# Design review: a helical minibinder against an acidic DUF2750 surface

A surface crowded with carboxylates poses an awkward chemical problem. Its charges are well solvated, so a binder that covers them must make up for the water it displaces, while also fitting the nonpolar patches between them. Here that surface belonged to a DUF2750 domain-containing protein from an unclassified Oleiphilus, possibly just one domain of the full protein. All structures and binding outcomes below were computed, with no affinity measurements behind them.

Target sequence: MTKQSLEQLSAMEPEDRYDYTIEQILEHKQLWVLINAQQDFITINYEEDAFSYLPMWPSKEAAVAISEFDQEVTAIAIPVDTFIDDLAEELDQAKIEIGVFPGADTSVWVCDATDFKHEIEDALKSL

Starting binder sequence: SLNRELYEIEYPEDLDEEETERLAFKYAHLMRAASRDYYHDPGADEEDLEEVIDFLERIRELFERFEGPAVRLARKQLERKLRRLRREQ

The predicted pose of the binder on its target:
Amino acid sequence: MTKQSLEQLSAMEPEDRYDYTIEQILEHKQLWVLINAQQDFITINYEEDAFSYLPMWPSKEAAVAISEFDQEVTAIAIPVDTFIDDLAEELDQAKIEIGVFPGADTSVWVCDATDFKHEIEDALKSL
Amino acid sequence: SLNRELYEIEYPEDLDEEETERLAFKYAHLMRAASRDYYHDPGADEEDLEEVIDFLERIRELFERFEGPAVRLARKQLERKLRRLRREQ
């Protein structure tokens, strides 16, 4: 993915970035998240409103493009089957939602992990 | 079963942009929390699902009273959630 391509993607509306991310997950059978040095997922937390989300990206390049965190971060790929079979339930139990492809202006489509899993499963059935 | 008092909605007036954004975040989060509680309740039945759907429909009515990018985004997310929940009926 080129730098200009990332800029174009980041400037899209959140719903379009969501649809694009689903398409990329179906094509590559993986999604990308960030972890810290302790191997913990990097989450975005809104403590005043008592919710958190795990940001997810369609590619490694997209995930690392906004890595201006106060700590060391590493992008890792999560196989889509691992997300469907294991991670989605773990996130729901932890009350951690999913932020799909956060944009340049911090806008992001947020959804339940179970809903995201079902959207991926539904999309796979339509192939 | 769900308690109807848990789904009370306030109808504030004269919100500025920042206050409107917070209202959108608040109710978008509440709709997701209600849905999650339904899915994680092994005793939940069709009446419980109907209550969650009714709550989301009232949130949709609330969002119609406001404008702005945050409310438009929250409304889109709400409509997608409603479509998914209604498929369970």

The 89-residue binder met the target with helices 1 and 3. On helix 1, Arg22, Arg32 and Arg36 paired with target carboxylates, while His29 and His40 lay against the target's Phe51 and Asp92, respectively. On helix 3, Leu73, Lys76, Gln77 and Arg80 gathered around the target's Trp109, and Lys81, Arg84 and Arg87 met an acidic stretch from Asp112 to Asp122.

Each mutant was made from, and compared with, the best design up to that point, called the parent. All mutations were in the binder.

## 1. Phe25Leu

Phe25Leu registered as a large predicted gain in affinity. The helix 1 phenylalanine had made no steady contact, whereas the leucine packed against Glu47 of the target. Elsewhere, binder Ser35 gained a hydrogen bond to target Asp112, and binder Arg22 lost its salt bridge to target Glu48. The smaller, nonaromatic side chain may have let the helix settle more comfortably. This mutant became the parent.

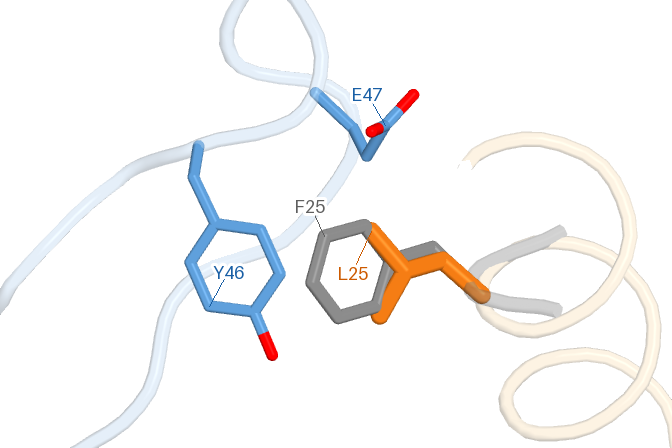
Phe25Leu near target Tyr46 and Glu47, with the old side chain in gray, the new one in orange and target residues in blue. The close-ups each come from a single predicted structure, whose polar contacts are dashed; some don't hold up in repeat predictions, and the text doesn't count them.

## 2. Arg32Leu, Arg36Gln and Arg80Asn

Versus the parent, the mutant carrying Arg32Leu, Arg36Gln and Arg80Asn was predicted to be a far weaker binder. It could not be placed reliably on the target. In the parent, Arg32 had paired with target Glu97, Arg36 with Glu97 and Asp112, and Arg80 with Glu15, Asp19 and Glu119 while lying against Tyr18 and Trp109. Removing so much positive charge from both helices probably undid the match to the acidic surface, though the individual costs could not be separated.

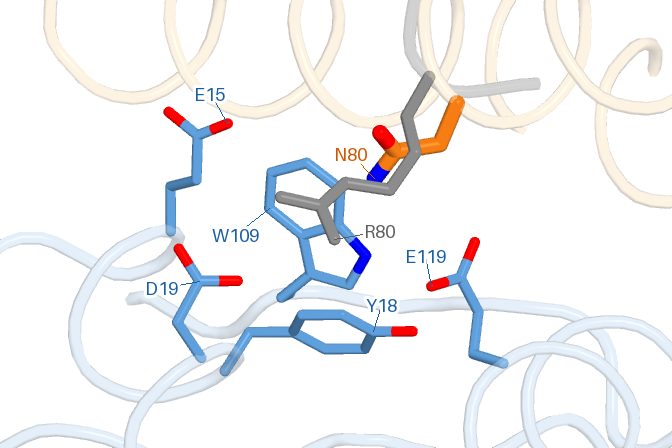
Arg80Asn, laid onto the parent's pose, with target Glu15, Tyr18, Asp19, Trp109 and Glu119.

## 3. Leu25Ile, Arg32Tyr and Leu73Ile

Relative to the parent, Leu25Ile with Arg32Tyr and Leu73Ile was expected to bind much worse. Again no dependable pose emerged. Arg32 had lain along target residues Val110 to Asp112 while pairing with Glu97, and tyrosine could offer bulk but no charge. The isoleucines also introduced β-branching, which helices tolerate less well, where the leucines had touched target Glu47 on one side and Pro14 and Trp109 on the other. Any of these changes could have contributed.

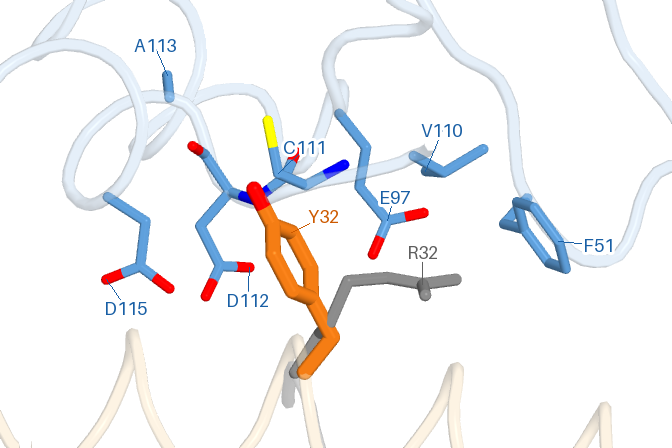
Arg32Tyr, laid onto the parent's pose, with target Phe51, Glu97, Val110 to Ala113 and Asp115.

## 4. Gln77Ala, Lys81Arg and Arg84Leu

I read Gln77Ala, Lys81Arg and Arg84Leu together as a large loss for predicted binding. All three sat on helix 3. Ala77 still touched target Trp109, but Arg81 kept only the Asp115 salt bridge, giving up Asp112. Leu84 made no steady contact where arginine had paired with Glu119 and Asp122. The binder shifted, recovering the bridge from its Arg22 to Glu48 but losing hydrogen bonds from its Ser35 and His40. Weaker charge pairing on helix 3 may thus have disturbed helix 1 as well.

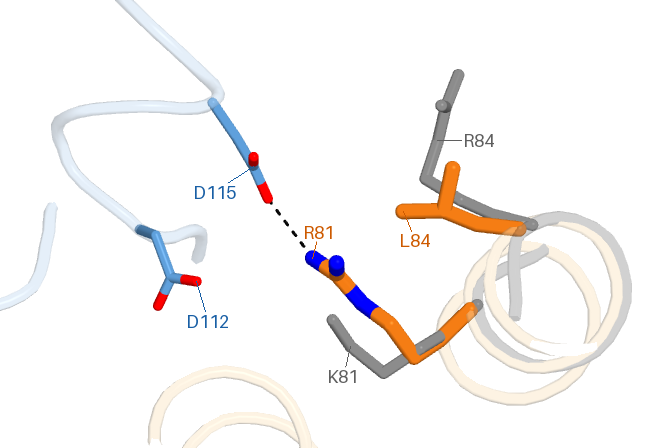
Arg84Leu and Lys81Arg with target Asp112 and Asp115, the old binder laid onto the new pose.

## 5. Tyr39Phe, Arg84Met and Arg87Phe

When it came to Tyr39Phe, Arg84Met and Arg87Phe, modelled binding got much worse. Tyr39, on helix 1, had packed against target Thr114 and hydrogen-bonded to Asp115, while the helix 3 arginines had paired with Asp122 and, for Arg84, Glu119. None of the replacements held a steady contact, and the pose moved. The mutant had given up a hydroxyl and two charges facing the same acidic target helix, apparently without useful packing in return.

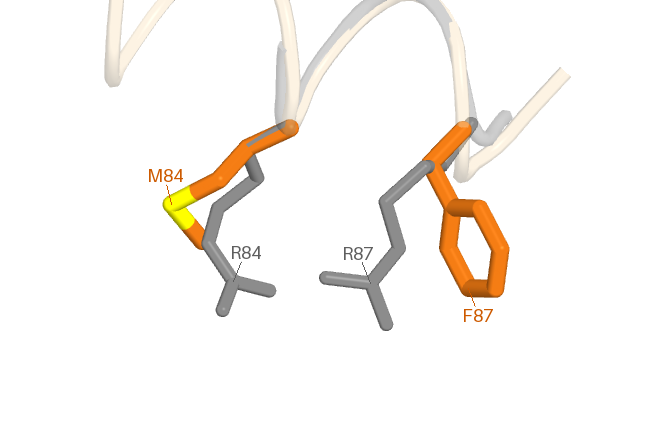
Arg84Met and Arg87Phe, the old binder laid onto the new pose, with no target residue close enough to draw.

## 6. His29Arg, His40Asp and Glu46Ala

His29Arg, His40Asp and Glu46Ala together greatly weakened predicted binding. Arg29 stayed against target Phe51 and added a salt bridge to Asp49. Asp40 paired with target Lys95, but it also put a negative charge beside Asp92, to which the histidine had hydrogen-bonded. Position 46, on helix 2, made no steady contact either way. Repulsion at Asp92 was a plausible cause, though not an isolated one, and the new salt bridges did not rescue the mutant.

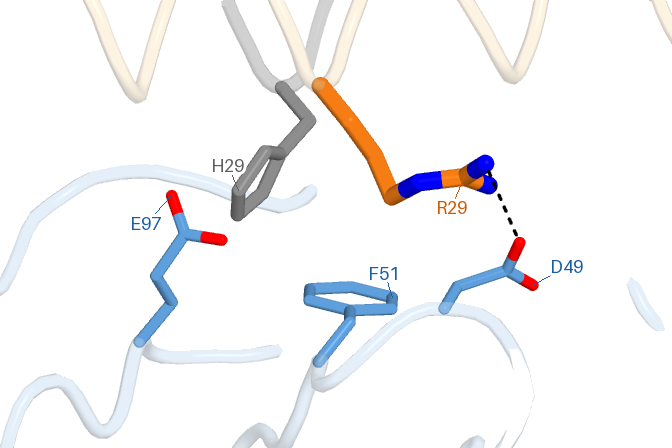
His29Arg with target Asp49, Phe51 and Glu97.

## 7. Arg84Leu

Arg84Leu on its own registered as a large predicted loss of affinity. The arginine had lain along target Asp115, His118 and Glu119 and paired with Glu119 and Asp122, whereas the leucine found no steady partner. Binder Ser35 also lost its bond to Asp112, and Arg80 its bridge to Glu15. In this parent, the shorter, uncharged side chain seemed to surrender the charge pairs without settling against the target.

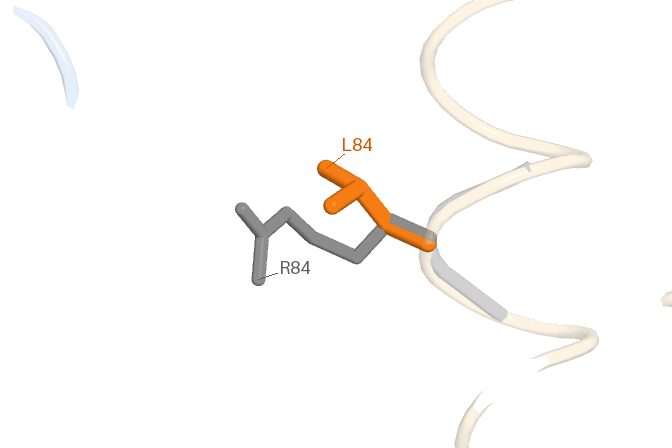
Arg84Leu, the old binder laid onto the new pose, with no target residue near enough to show.

## 8. His29Tyr

Versus the parent, the His29Tyr mutant was computed to be a much weaker binder. The tyrosine kept the packing on target Phe51, extended it to Ala50 and hydrogen-bonded to the Ala50 backbone. Farther along helix 1, the bond from Ser35 to target Asp112 disappeared. The local contacts did not explain the result. A side chain longer than histidine, as arginine had also been, may have altered how the helix sat.

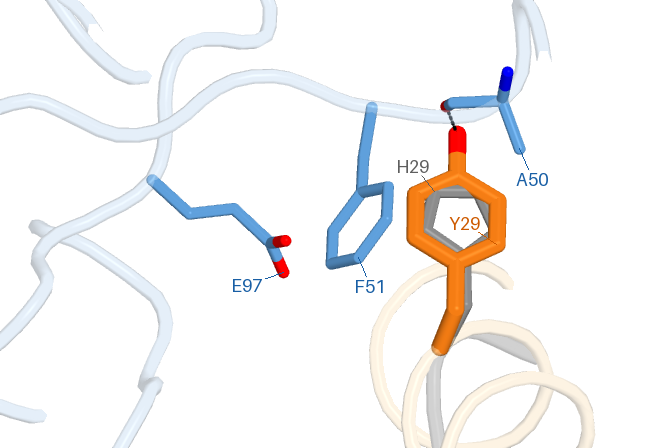
His29Tyr with target Ala50, Phe51 and Glu97.

## 9. Leu30Arg

Relative to the parent, Leu30Arg was predicted to bind worse. Neither side chain at this helix 1 position made steady contact, and the only interface change was the loss of the bond between binder Ser35 and target Asp112. Any cause was probably indirect, and extra positive charge alone did not help. The parent still carried only Phe25Leu.

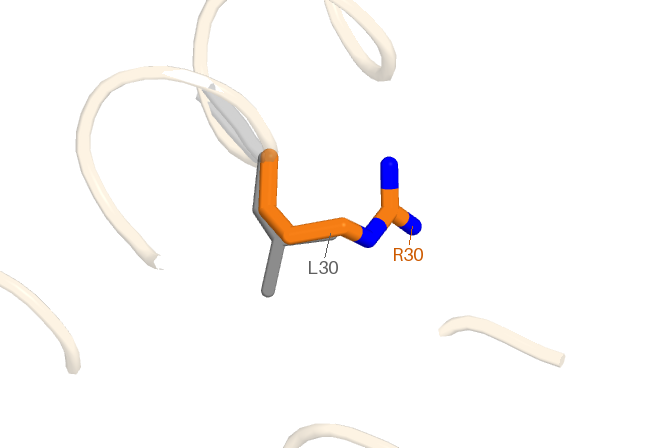
Leu30Arg, with no target residue within drawing range.

## 10. Leu30Arg, Arg36Val and Arg84Leu

I read the combination of Leu30Arg, Arg36Val and Arg84Leu as a gain for predicted binding. Val36 gave up the arginine's salt bridges to target Glu97 and Asp112 but packed against Asp92 and Asp112. Leu84 now rested on Asp115 and Glu119, and binder Asp37 gained a salt bridge to target Lys95. Arg30 still had no steady partner.

Leu30Arg and Arg84Leu had each been unfavorable alone, so their effects depended on context. A compact valine may have let the helices seat differently, bringing Leu84 against the nonpolar stems of the acidic side chains. Arg36Val was never tested alone, however, so the credit belonged to the set. All three mutations were carried forward.

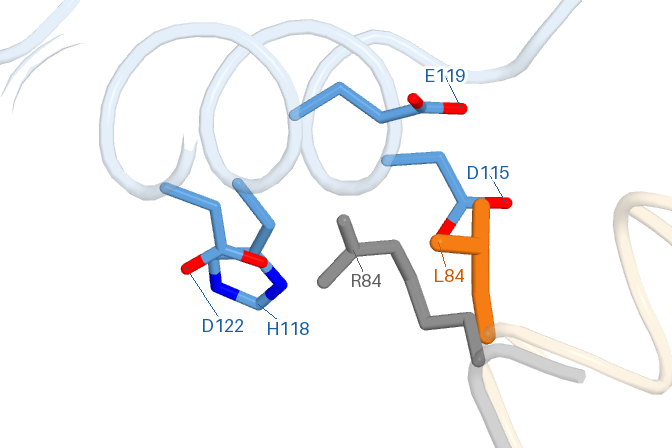
Arg84Leu with target Asp115, His118, Glu119 and Asp122.

## 11. Arg32Pro, Val36Gly and His40Arg

With Arg32Pro, Val36Gly and His40Arg, modelled binding got far worse. No trustworthy complex was obtained. These positions, on successive turns of helix 1, had supplied the salt bridge to target Glu97, the packing on Asp92 and Asp112, and the hydrogen bond to Asp92. Proline interrupts a helix's backbone hydrogen bonding and glycine makes it more flexible, so the helix itself may have suffered along with its contacts.

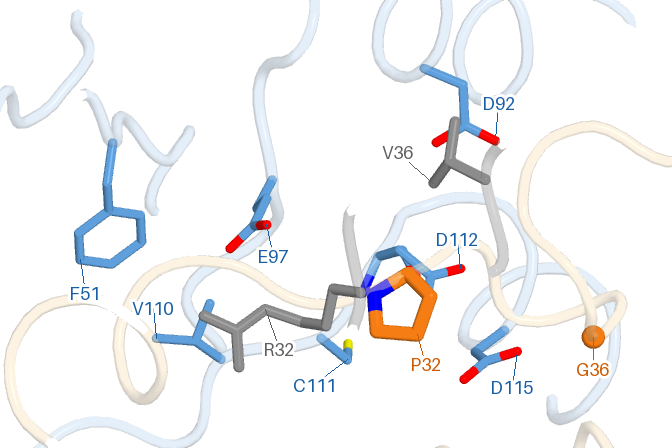
Arg32Pro and Val36Gly, laid onto the parent's pose, with target residues including Asp92, Glu97 and Val110 to Asp112.

## 12. His40Met

His40Met severely weakened predicted binding. This single mutation left the binder without a credible pose. The histidine had both packed against target Asp92 and hydrogen-bonded to it, and methionine has no side-chain donor to offer a carboxylate. Since the mutants containing Asp40 or the donor-rich Arg40 had also fared poorly, the site may need histidine's compact shape as well as its hydrogen bond.

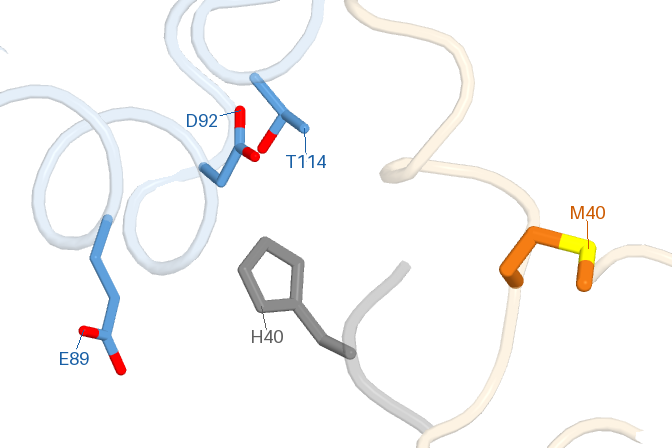
His40Met, laid onto the parent's pose, with target Glu89, Asp92 and Thr114.

## 13. Lys26Arg

Lys26Arg registered as a predicted gain in affinity. Neither residue at this helix 1 position touched the target steadily. The changes appeared on helix 3, where Arg80 gained packing against target Glu119 and Lys81 lost packing against Asp115. Net charge was unchanged, and the contacts gave no clear reason for the improvement. The mutant became the new parent.

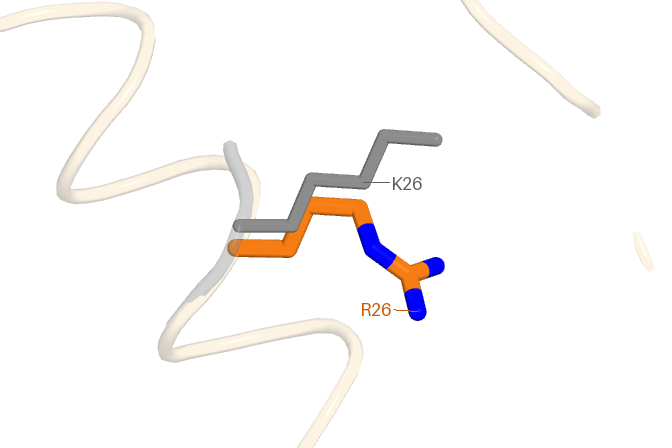
Lys26Arg, with no target residue close enough to draw.

## 14. Tyr39Trp

Versus the parent, the Tyr39Trp mutant was expected to be the weaker binder. Tryptophan kept the packing on target Thr114 and His118 but lost the hydrogen bond to Asp115. Binder Ser35 regained its bond to Asp112, which was not enough to compensate. As the earlier Phe39 mutant had hinted, an aromatic ring seemed to serve less well here without the tyrosine hydroxyl.

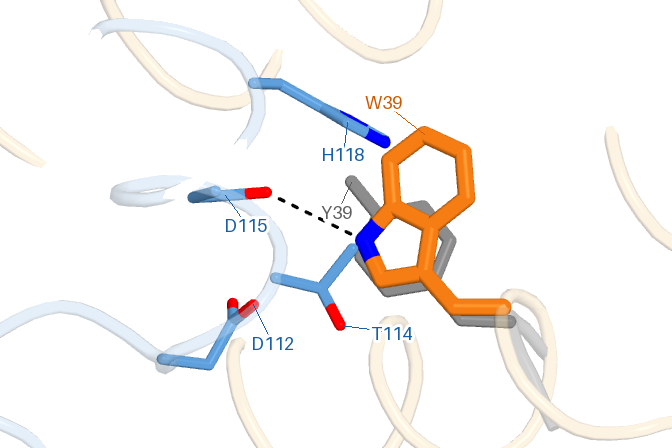
Tyr39Trp with target Asp112, Thr114, Asp115 and His118.

## 15. Gln77Val

Relative to the parent, Gln77Val was predicted to bind far worse. Valine still touched target Trp109, but the binder shifted and its Arg80 lost the packing on Glu119. The earlier mutant containing Ala77 had likewise kept Trp109 and shifted. Glutamine's length and polar tip may have helped position helix 3 against this target loop in a way that short nonpolar side chains could not.

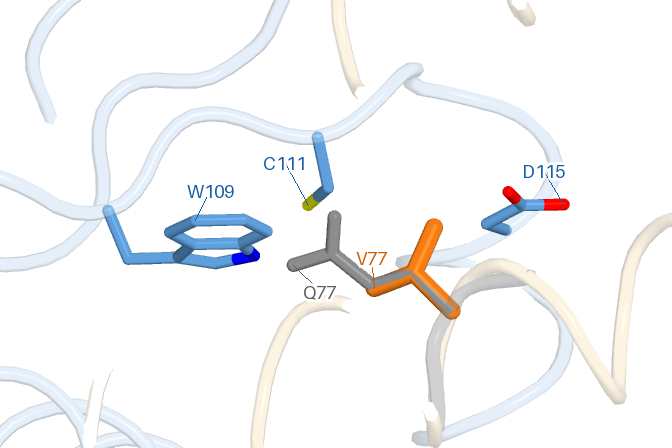
Gln77Val with target Trp109, Cys111 and Asp115, the old binder laid onto the new pose.

## 16. Ser35Ala, Val36Arg and His40Asp

I read Ser35Ala with Val36Arg and His40Asp as a large loss for computed binding. Ser35 had only grazed target Asp112, and alanine made no steady contact. Arg36 paired with Asp112 but did not keep the valine's packing, and Asp40 let go of Asp92. Binder Tyr39 lost Thr114 and Asp115, and Arg80 lost Glu15. Although binder Arg26 gained a bridge to Asp49, the far end of helix 1 appeared to have loosened, with no single mutation identifiable as the cause.

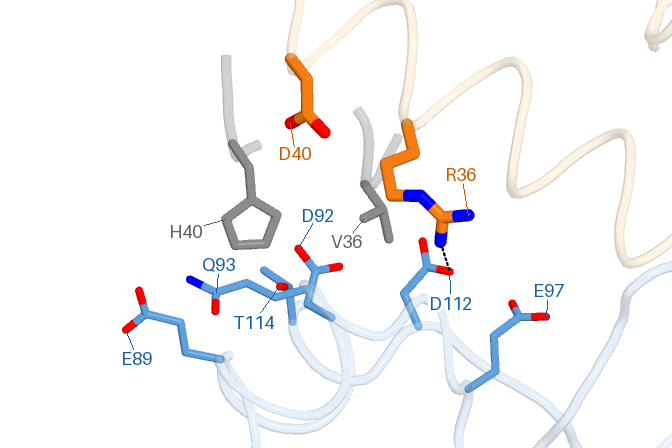
Val36Arg and His40Asp with target Glu89, Asp92, Gln93, Glu97, Asp112 and Thr114.

## 17. Arg22Ser, Val36Ala and Arg80Lys

As for Arg22Ser, Val36Ala and Arg80Lys, predicted binding got much worse. Ser22 lost the salt bridge to target Glu48, and Ala36 lost the packing on Asp92 and Asp112. Lys80 kept Trp109 and Glu119 but not Glu15, Tyr18 or Asp19. Binder Tyr39 and Leu84 also shed contacts. Lysine lacks the broad, flat guanidinium that can span several carboxylates, which probably mattered, although the other mutations could share the blame.

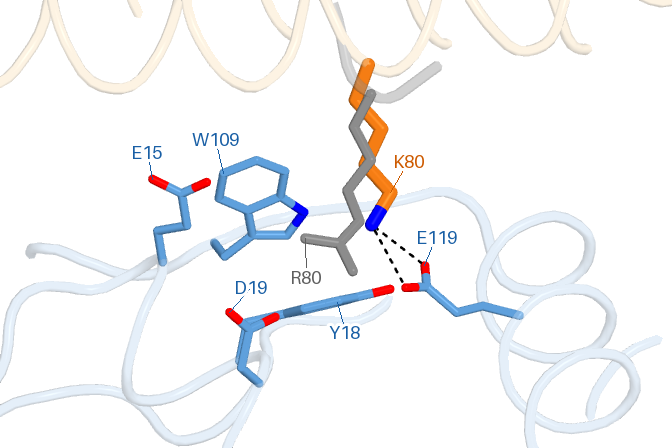
Arg80Lys with target Glu15, Tyr18, Asp19, Trp109 and Glu119.

## 18. Ala33Leu, Lys76Ser and Leu84Ile

Ala33Leu, Lys76Ser and Leu84Ile together left predicted binding about unchanged. Leu33 just brushed target Lys95 and Glu97, where alanine had made no steady contact. Ser76 lost the salt bridge to Glu15 but stayed against Trp109, and Ile84 packed on Asp115 and Glu119 as leucine had. New hydrogen bonds from binder Ser35 to Asp112 and from Gln77 to the Val110 backbone may have offset the lost bridge. The parent was retained.

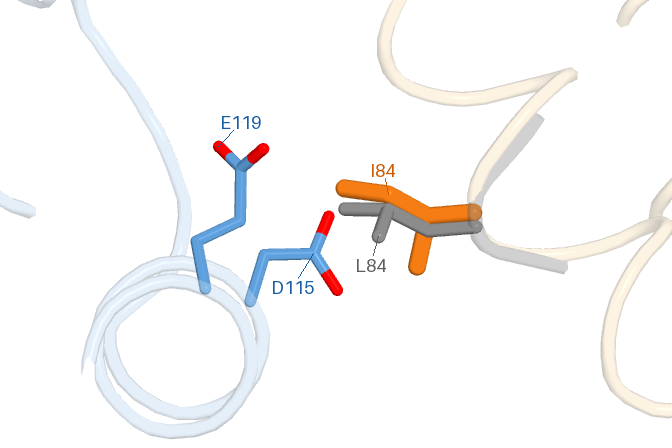
Leu84Ile with target Asp115 and Glu119.

## The final design

The best design overall was mutant 13, carrying Phe25Leu, Lys26Arg, Leu30Arg, Arg36Val and Arg84Leu. It was predicted to bind far better than the starting binder, with a confidently modelled interface.

Final binder sequence: SLNRELYEIEYPEDLDEEETERLALRYAHRMRAASVDYYHDPGADEEDLEEVIDFLERIRELFERFEGPAVRLARKQLERKLRLLRREQ

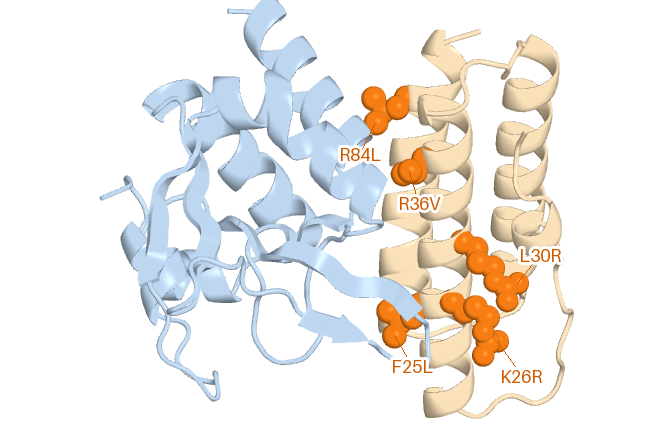
The final complex, with the target in pale blue, the binder in pale orange and side chains that differ from the start as orange spheres.

## What this target wants from a binder

On helix 1, the predictions favored His40 bonded to target Asp92, Tyr39 bonded to Asp115, and His29 against Phe51 and Glu97. On helix 3, they favored Gln77 against Trp109. Single mutations supported each of these choices, as well as leucine over phenylalanine at position 25 and arginine over lysine at 26.

They also favored keeping Arg32 on target Glu97 and Val110, and Arg80 among Glu15, Tyr18, Asp19, Trp109 and Glu119, although those arginines were only ever changed alongside other residues. Binder Arg22, Lys81 and Arg87 supplied further salt bridges and Leu73 covered Pro14 and Trp109, while Lys76 looked more dispensable. Valine at 36 and leucine or isoleucine at 84 suited the acidic surface in the context that included Arg30, but neither Leu84 nor Arg30 helped alone.

The predictions argued against an acid or methionine at position 40, longer side chains at 29, short nonpolar ones at 77, helix breakers in helix 1 and removing several central arginines at once. They favored side chains whose shape and polarity fitted together across both helices, and an extra salt bridge or hydrogen bond was no guarantee of better modelled binding.